Target, the DUF1330 domain-containing protein from Cyanophyceae: MSTIMITVGNLAENGAESLERYAQGVIPLLEQAGVKILGRYQGIEALVGEHPFDLVAVMEFPSLEAMKQFLASDAYGAMIPDRERAFKYLRTFACNTL

Starting binder, a 92-residue minibinder: SEETALTILFLYAVQAVVVARRVAAGKEVELPDPDRVQELIERYVSDSPRLKAQLRRIQESALAYLEESGRDSPLARELRRNIERILAALSQ

Here is the predicted structure of the unmutated complex.
């Protein structure tokens, strides 16, 4: 059963190079994991609440297990230093489709 | 691949707007290096009229936001010059 990953985030002030490296490294890994990118959204403003996001991404993994294995993999783990420098705020979570 | 190019362009677009907003607000921010942006254009964009058009729209949006703010600071002037340089490169 496929599982949806939703990611929201804010870019760090001094993370431009790290963001490029993270994207170049992680995208092939997503493709190898059979992930489909369902949506890419640039944040405009917060309408309810006070925390705006710079970006939202919606992705489909083959399963929750595949998603967890991807995040725990050594290949993805190598990208975490760049991820931490690129984003000052990042939340990613698994969802069911209703 | 095209998905790689689209995702990198998406992340660059988000960054460009965030940077323009911070400069317009008078906040500190590291500006993207225009030499690195030109490298991205040549690597991912230069052979695609569609991606060129997308990058142009992103740069024009960032410039418009900056100009509508009315901010005139050394950082704002530098960002404006960088954006105009990139737009000129995309017209090639």
């Amino acid at each position: 059963m496929s599982t949806i990953m939703i990611t929201v985030g804010n870019l760090a002030e001094n993370g431009a190079e790290s963001l490029e490296r993270y994207a170049q490294g992680v995208i092939p890994l997503l493709e190898q994991a059979g992930v489909k990118i369902l949506g890419r959204y640039q944040g405009i403003e917060a309408l309810v609440g006070e925390h705006p996001f710079d970006l939202v991404a919606v992705m489909e993994f083959p399963s929750l297990e595949a998603m967890k294995q991807f995040l725990a993999s050594d290949a993805y783990g190598a990208m975490i230093p760049d991820r931490e420098r690129a984003f000052k705020y990042l939340r990613t979570f698994a969802c069911n489709t209703l | 691949s095209e998905e790689t190019a689209l995702t990198i362009l998406f992340l660059y677009a988000v960054q460009a707007v965030v940077v323009a907003r911070r400069v317009a607000a008078g906040k500190e921010v590291e500006l993207p290096d225009p030499d690195r942006v030109q490298e991205l254009i040549e690597r991912y964009v230069s052979d695609s009229p569609r991606l060129k058009a997308q990058l142009r729209r992103i740069q024009e949006s960032a410039l418009a936001y900056l100009e509508e703010s009315g901010r005139d600071s050394p950082l704002a002037r530098e960002l404006r010059r960088n954006i105009e340089r990139i737009l000129a490169a995309l017209s090639q």

All structures and outcomes below were computed, and none was measured in an assay.

## Round 1

L11->R/R21->E was predicted to be strongly deleterious relative to the template (the best design so far, initially the starting binder). In the binder's first helix, L11 had rested against target L19 and A23, and R21 had hydrogen-bonded to the backbone of target I44. The variant could not be placed reliably. Charge in a nonpolar patch or loss of the hydrogen bond could have been responsible.

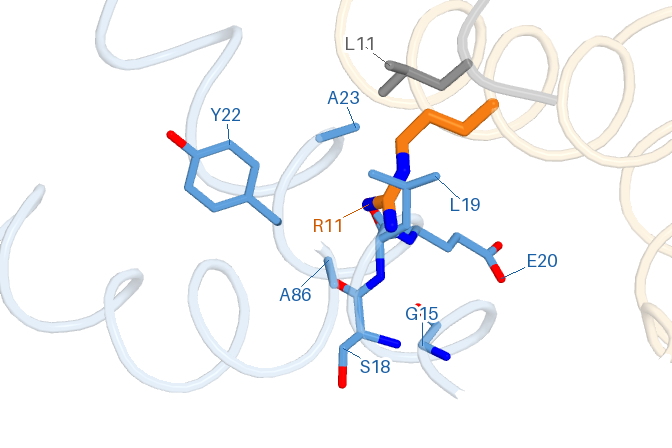
L11->R overlaid on the earlier pose near target L19, Y22 and A23, with the old side chain gray, the new one orange and target residues blue. These views use one predicted model apiece and draw its polar contacts as dashes; some don't hold up in repeat predictions, and the text doesn't count them.

## Round 2

The calculation strongly disfavored I8->R/F10->I, both in the first helix. Binder I8 had only grazed target A23 and Q24, whereas F10 had lain against target R40, Y41 and L55. No dependable binding geometry emerged. Losing the aromatic ring may have mattered, but its effect was not separable from that of the added arginine.

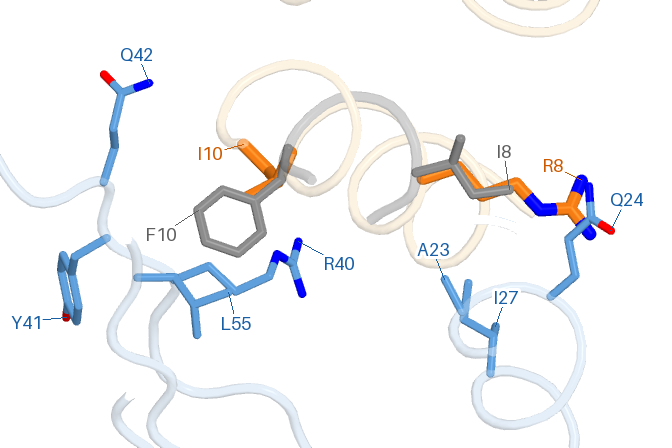
I8->R/F10->I with target A23, Q24, R40, Y41 and L55.

## Round 3

E30->K/L40->F was expected to reduce affinity. Binder E30, in a loop, had touched target N14 and formed a backbone-to-backbone hydrogen bond with target E13. Binder L40, in the second helix, had no consistent target contact. The variant's placement was uncertain, and since lysine can make the same backbone bond, the contacts offered no clear explanation.

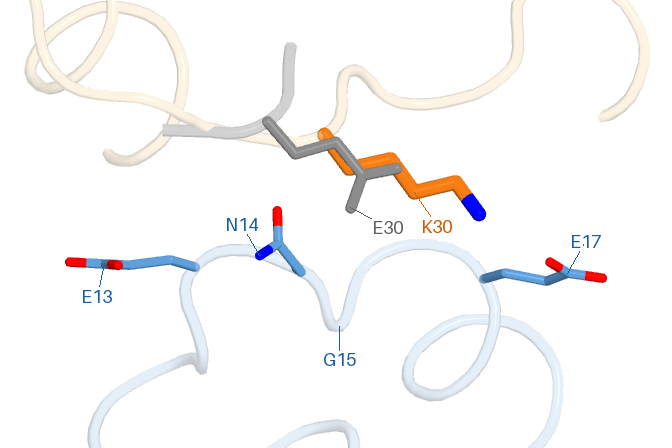
E30->K beside target E13 and N14.

## Round 4

For R22->P/R36->W, the predicted effect was strongly negative. Binder R22 had formed a salt bridge with target E13, though close to the like-charged target K88, and R36 in the second helix had paired with target E17 and E20. The variant had no trustworthy pose. Both edits removed partners for acidic residues, and proline may also have distorted the first helix.

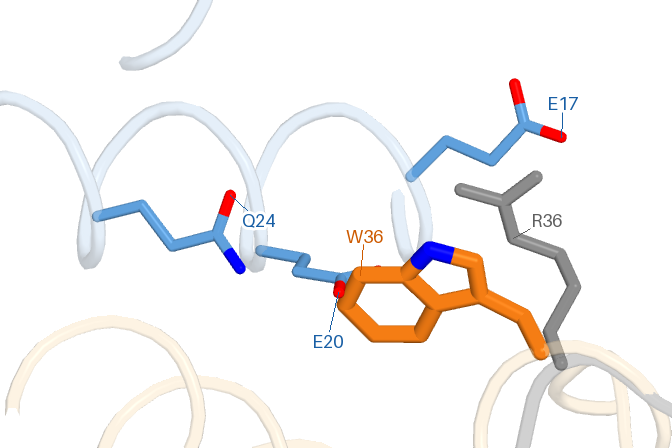
R36->W overlaid on the earlier pose near target E17, E20 and Q24.

## Round 5

L11->W/E67->D was predicted to stabilize the complex, and the variant became the template. Binder W11 kept leucine's contacts with target L19 and A23 and also reached Y22, L55 and F87, a largely hydrophobic pocket suited to an indole ring. Binder E3, T4 and I8 gained contacts with target I27, Q24 and E20, respectively, while V17 lost target Q42. Position 67, in the third helix, made no persistent contact before or after. Tryptophan was the more obvious candidate for the gain, but it was not tested alone.

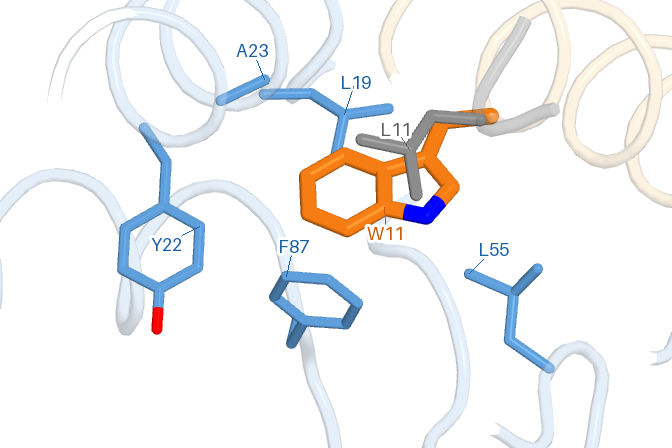
L11->W among target L19, Y22, A23, L55 and F87.

## Round 6

F10->Y/Q59->Y was predicted to be beneficial, and both edits were carried forward. Binder Y10 lay against target R40, as F10 had in the template, and position 59 in the third helix remained without a stable target contact. Binder R36 gained packing against target E20, while Y12 lost target A16. These small shifts did not clearly explain the gain or assign it to either edit.

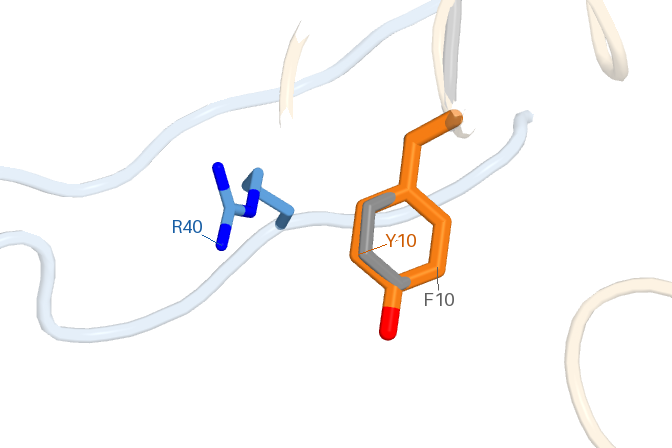
F10->Y next to target R40.

## Round 7

V29->R was expected to reduce affinity sharply, so valine stayed. In the binder's loop, arginine kept valine's contact with target E13 and added a salt bridge to it, while binder R36 lost its packing against target E20. Because binder R22 already paired with E13, a second positive charge may have been redundant or disruptive.

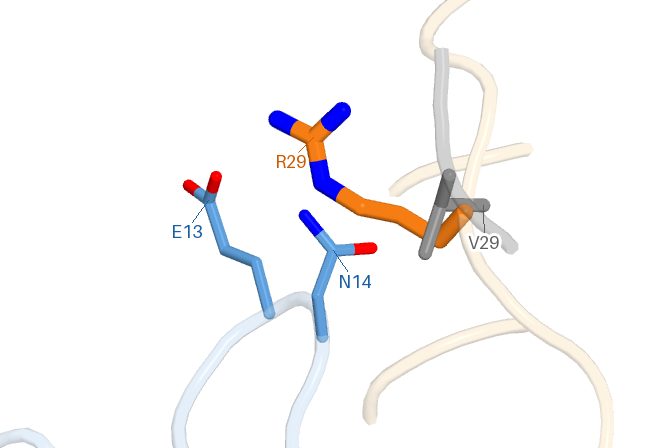
V29->R beside target E13 and N14.

## Round 8

The calculation favored Q15->L, which entered the template. Binder Q15, in the first helix, had contacted target L11 and A16. Leucine retained both and added target E13. Its nonpolar side chain probably suited the neighboring leucine and alanine better than a polar amide did, with a shape that also reached E13.

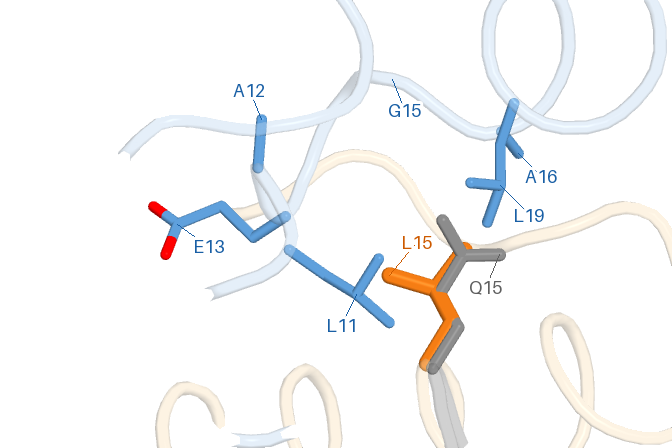
Q15->L among target L11, E13, A16 and L19.

## Round 9

Y12->K/L15->I was predicted to destabilize the complex substantially. In the first helix, binder Y12 had both leaned on target E20 and hydrogen-bonded to it; lysine kept the contact and formed a salt bridge instead. Binder I15 reached target L19 but lost E13. Elsewhere, binder I8 gained target Q24, and E30 lost its backbone hydrogen bond to target N14. The new charge pair was evidently insufficient to offset the other changes.

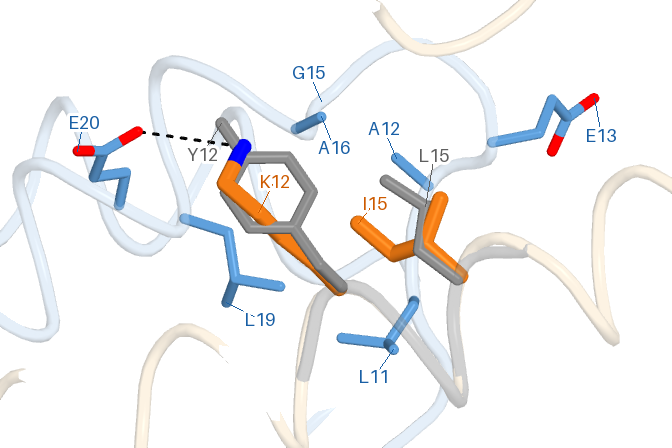
Y12->K/L15->I near target L11, E13, A16, L19 and E20.

## Round 10

On its own, Y12->I had a large negative predicted effect. Isoleucine touched target A16 but gave up both the packing and the hydrogen bond with target E20. Together with the lysine variant, this suggested that binder position 12 benefited from tyrosine's combination of a broad ring and a far-reaching hydroxyl.

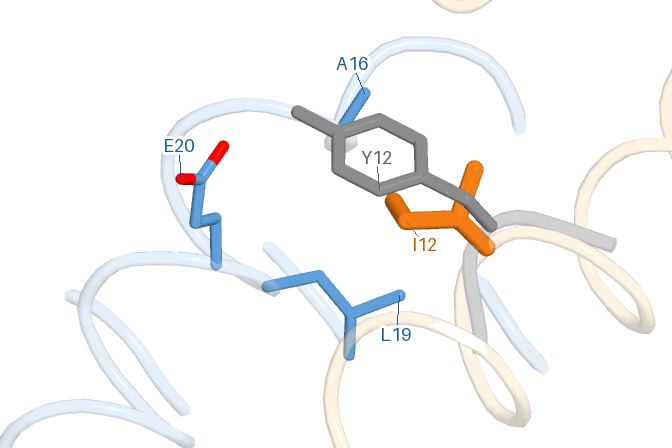
Y12->I near target A16, L19 and E20.

## Round 11

W11->N was predicted to be neutral, and the template kept tryptophan. Asparagine touched only target L19, giving up Y22, A23, L55 and F87, and binder I8 also lost target A23. The contacts did not explain why so much packing was dispensable. The result cautioned against attributing the round 5 gain simply to filling the pocket.

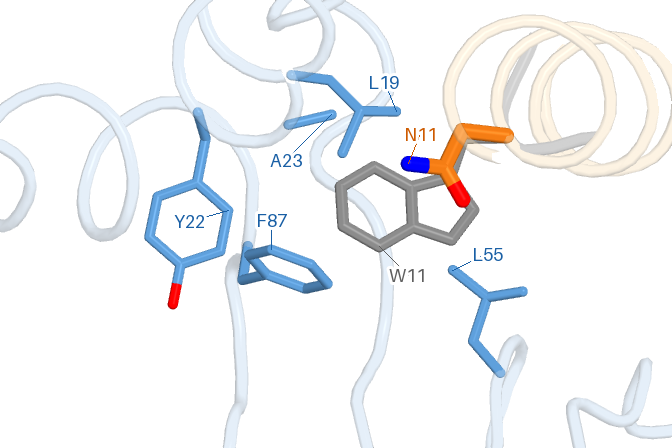
W11->N with target L19, Y22, A23, L55 and F87.

## Round 12

V18->A/I58->N was disfavored by the calculation. Binder V18, in the first helix, had sat against target D54, whereas alanine only brushed D54 and E13. In the third helix, N58 replaced isoleucine's packing against target Q42 with a hydrogen bond. Binder E3 also lost target I37, and R22 lost its salt bridge to target E13. Reduced packing at either edited site could have contributed.

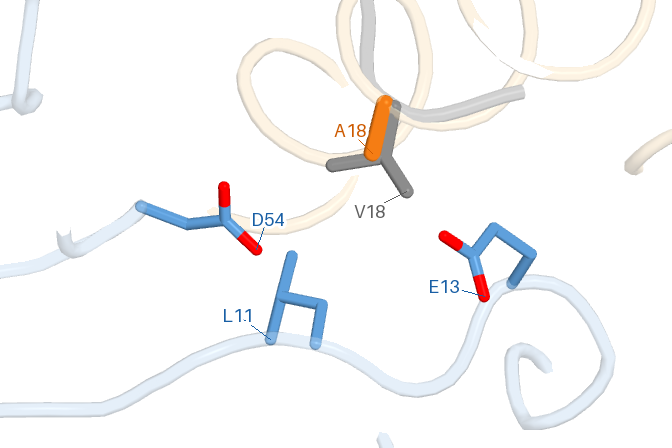
V18->A near target L11, E13 and D54.

## Round 13

L15->I, now tested alone, was predicted to be deleterious. Isoleucine kept target L11 and A16 but again exchanged E13 for L19, and binder W11 lost target F87. Hydrophobicity alone therefore seemed insufficient here: glutamine and isoleucine both missed E13, and both fared worse than leucine. The penalty was smaller than in round 9, suggesting that Y12->K had added to that loss.

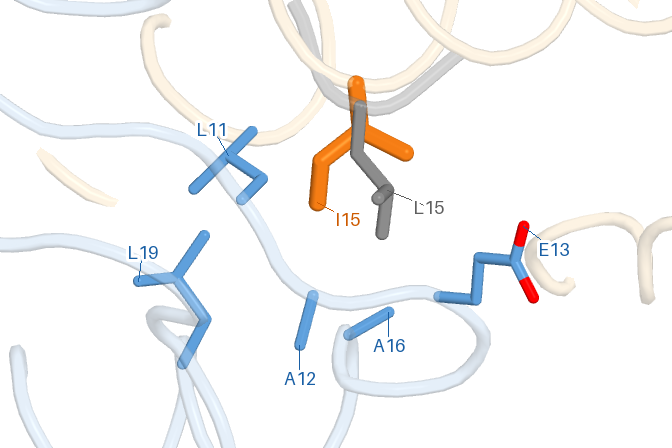
L15->I among target L11, E13, A16 and L19.

## Round 14

E3->A left the expected affinity essentially unchanged and was not adopted. Near the start of the first helix, binder E3 had contacted target I27 and I37 and formed a salt bridge with target R40. Alanine made only glancing contact with target I27 and E31. The salt bridge apparently contributed little, perhaps because it lay at the edge of the interface.

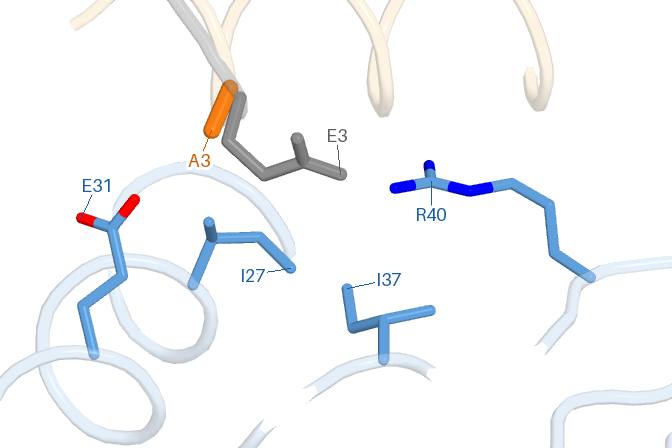
E3->A near target I27, E31, I37 and R40.

## Round 15

T7->M/Y12->H was predicted to destabilize the complex. In the first helix, methionine kept threonine's contact with target I27 but replaced its hydrogen bond to target R40 with packing. Histidine scarcely reached target A16 and E20, and binder E30 lost its backbone hydrogen bond to target N14. The result was consistent with a preference for tyrosine at position 12, although the edits were not separated.

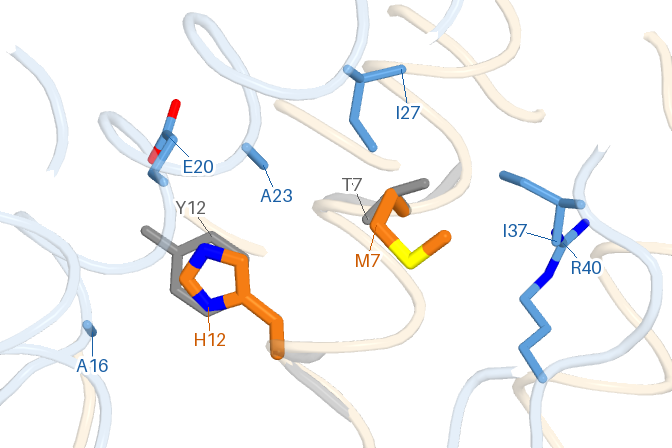
T7->M/Y12->H with target A16, E20, I27 and R40.

## Round 16

The predicted effect of V14->I was negligible, and valine was retained. Binder V14, midway along the first helix, had contacted target L11, Q42, D54 and L55. Isoleucine kept all but L55, suggesting that this site tolerated a slightly larger branched side chain without benefiting from it.

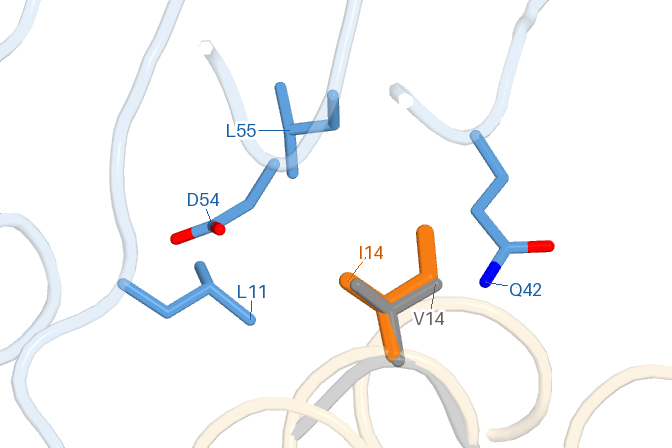
V14->I among target L11, Q42, D54 and L55.

## Final design and target preferences

The best design was the round 8 template, carrying F10->Y/L11->W/Q15->L/Q59->Y/E67->D. Its interface was modelled with confidence, and it was predicted to bind far better than the starting binder.

Final sequence: SEETALTILYWYAVLAVVVARRVAAGKEVELPDPDRVQELIERYVSDSPRLKAQLRRIYESALAYLDESGRDSPLARELRRNIERILAALSQ

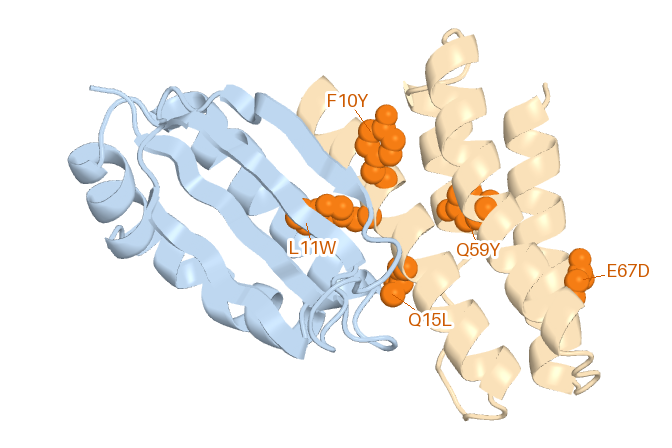
The final complex, with the target pale blue, the binder pale orange and side chains that differ from the start as orange spheres.

The predictions favored an interface carried mainly by the binder's first helix. Single edits gave the clearest support for tyrosine at position 12, hydrogen-bonded to target E20, and leucine at position 15, against target L11, E13 and A16. Isoleucine was disfavored at both. In the loop, valine at position 29 was strongly preferred to arginine, despite the latter's salt bridge with target E13.

Paired edits gave weaker support for an aromatic ring at position 10 and a hydrogen-bonding threonine at position 7, both beside target R40. The same held for branched nonpolar residues at positions 18 and 58, against target D54 and Q42, and for arginines at positions 22 and 36, facing target E13 and E20.

Other positions were more permissive: 11 accepted tryptophan or asparagine, 14 valine or isoleucine, and 3 glutamate or alanine. Every variant that introduced arginine or lysine (at position 8, 11, 12, 29 or 30) was disfavored, though usually alongside another edit. Overall, the predictions favored keeping the existing charge pairs with target E13 and E20 and fitting uncharged side chains around them, rather than adding more positive charge.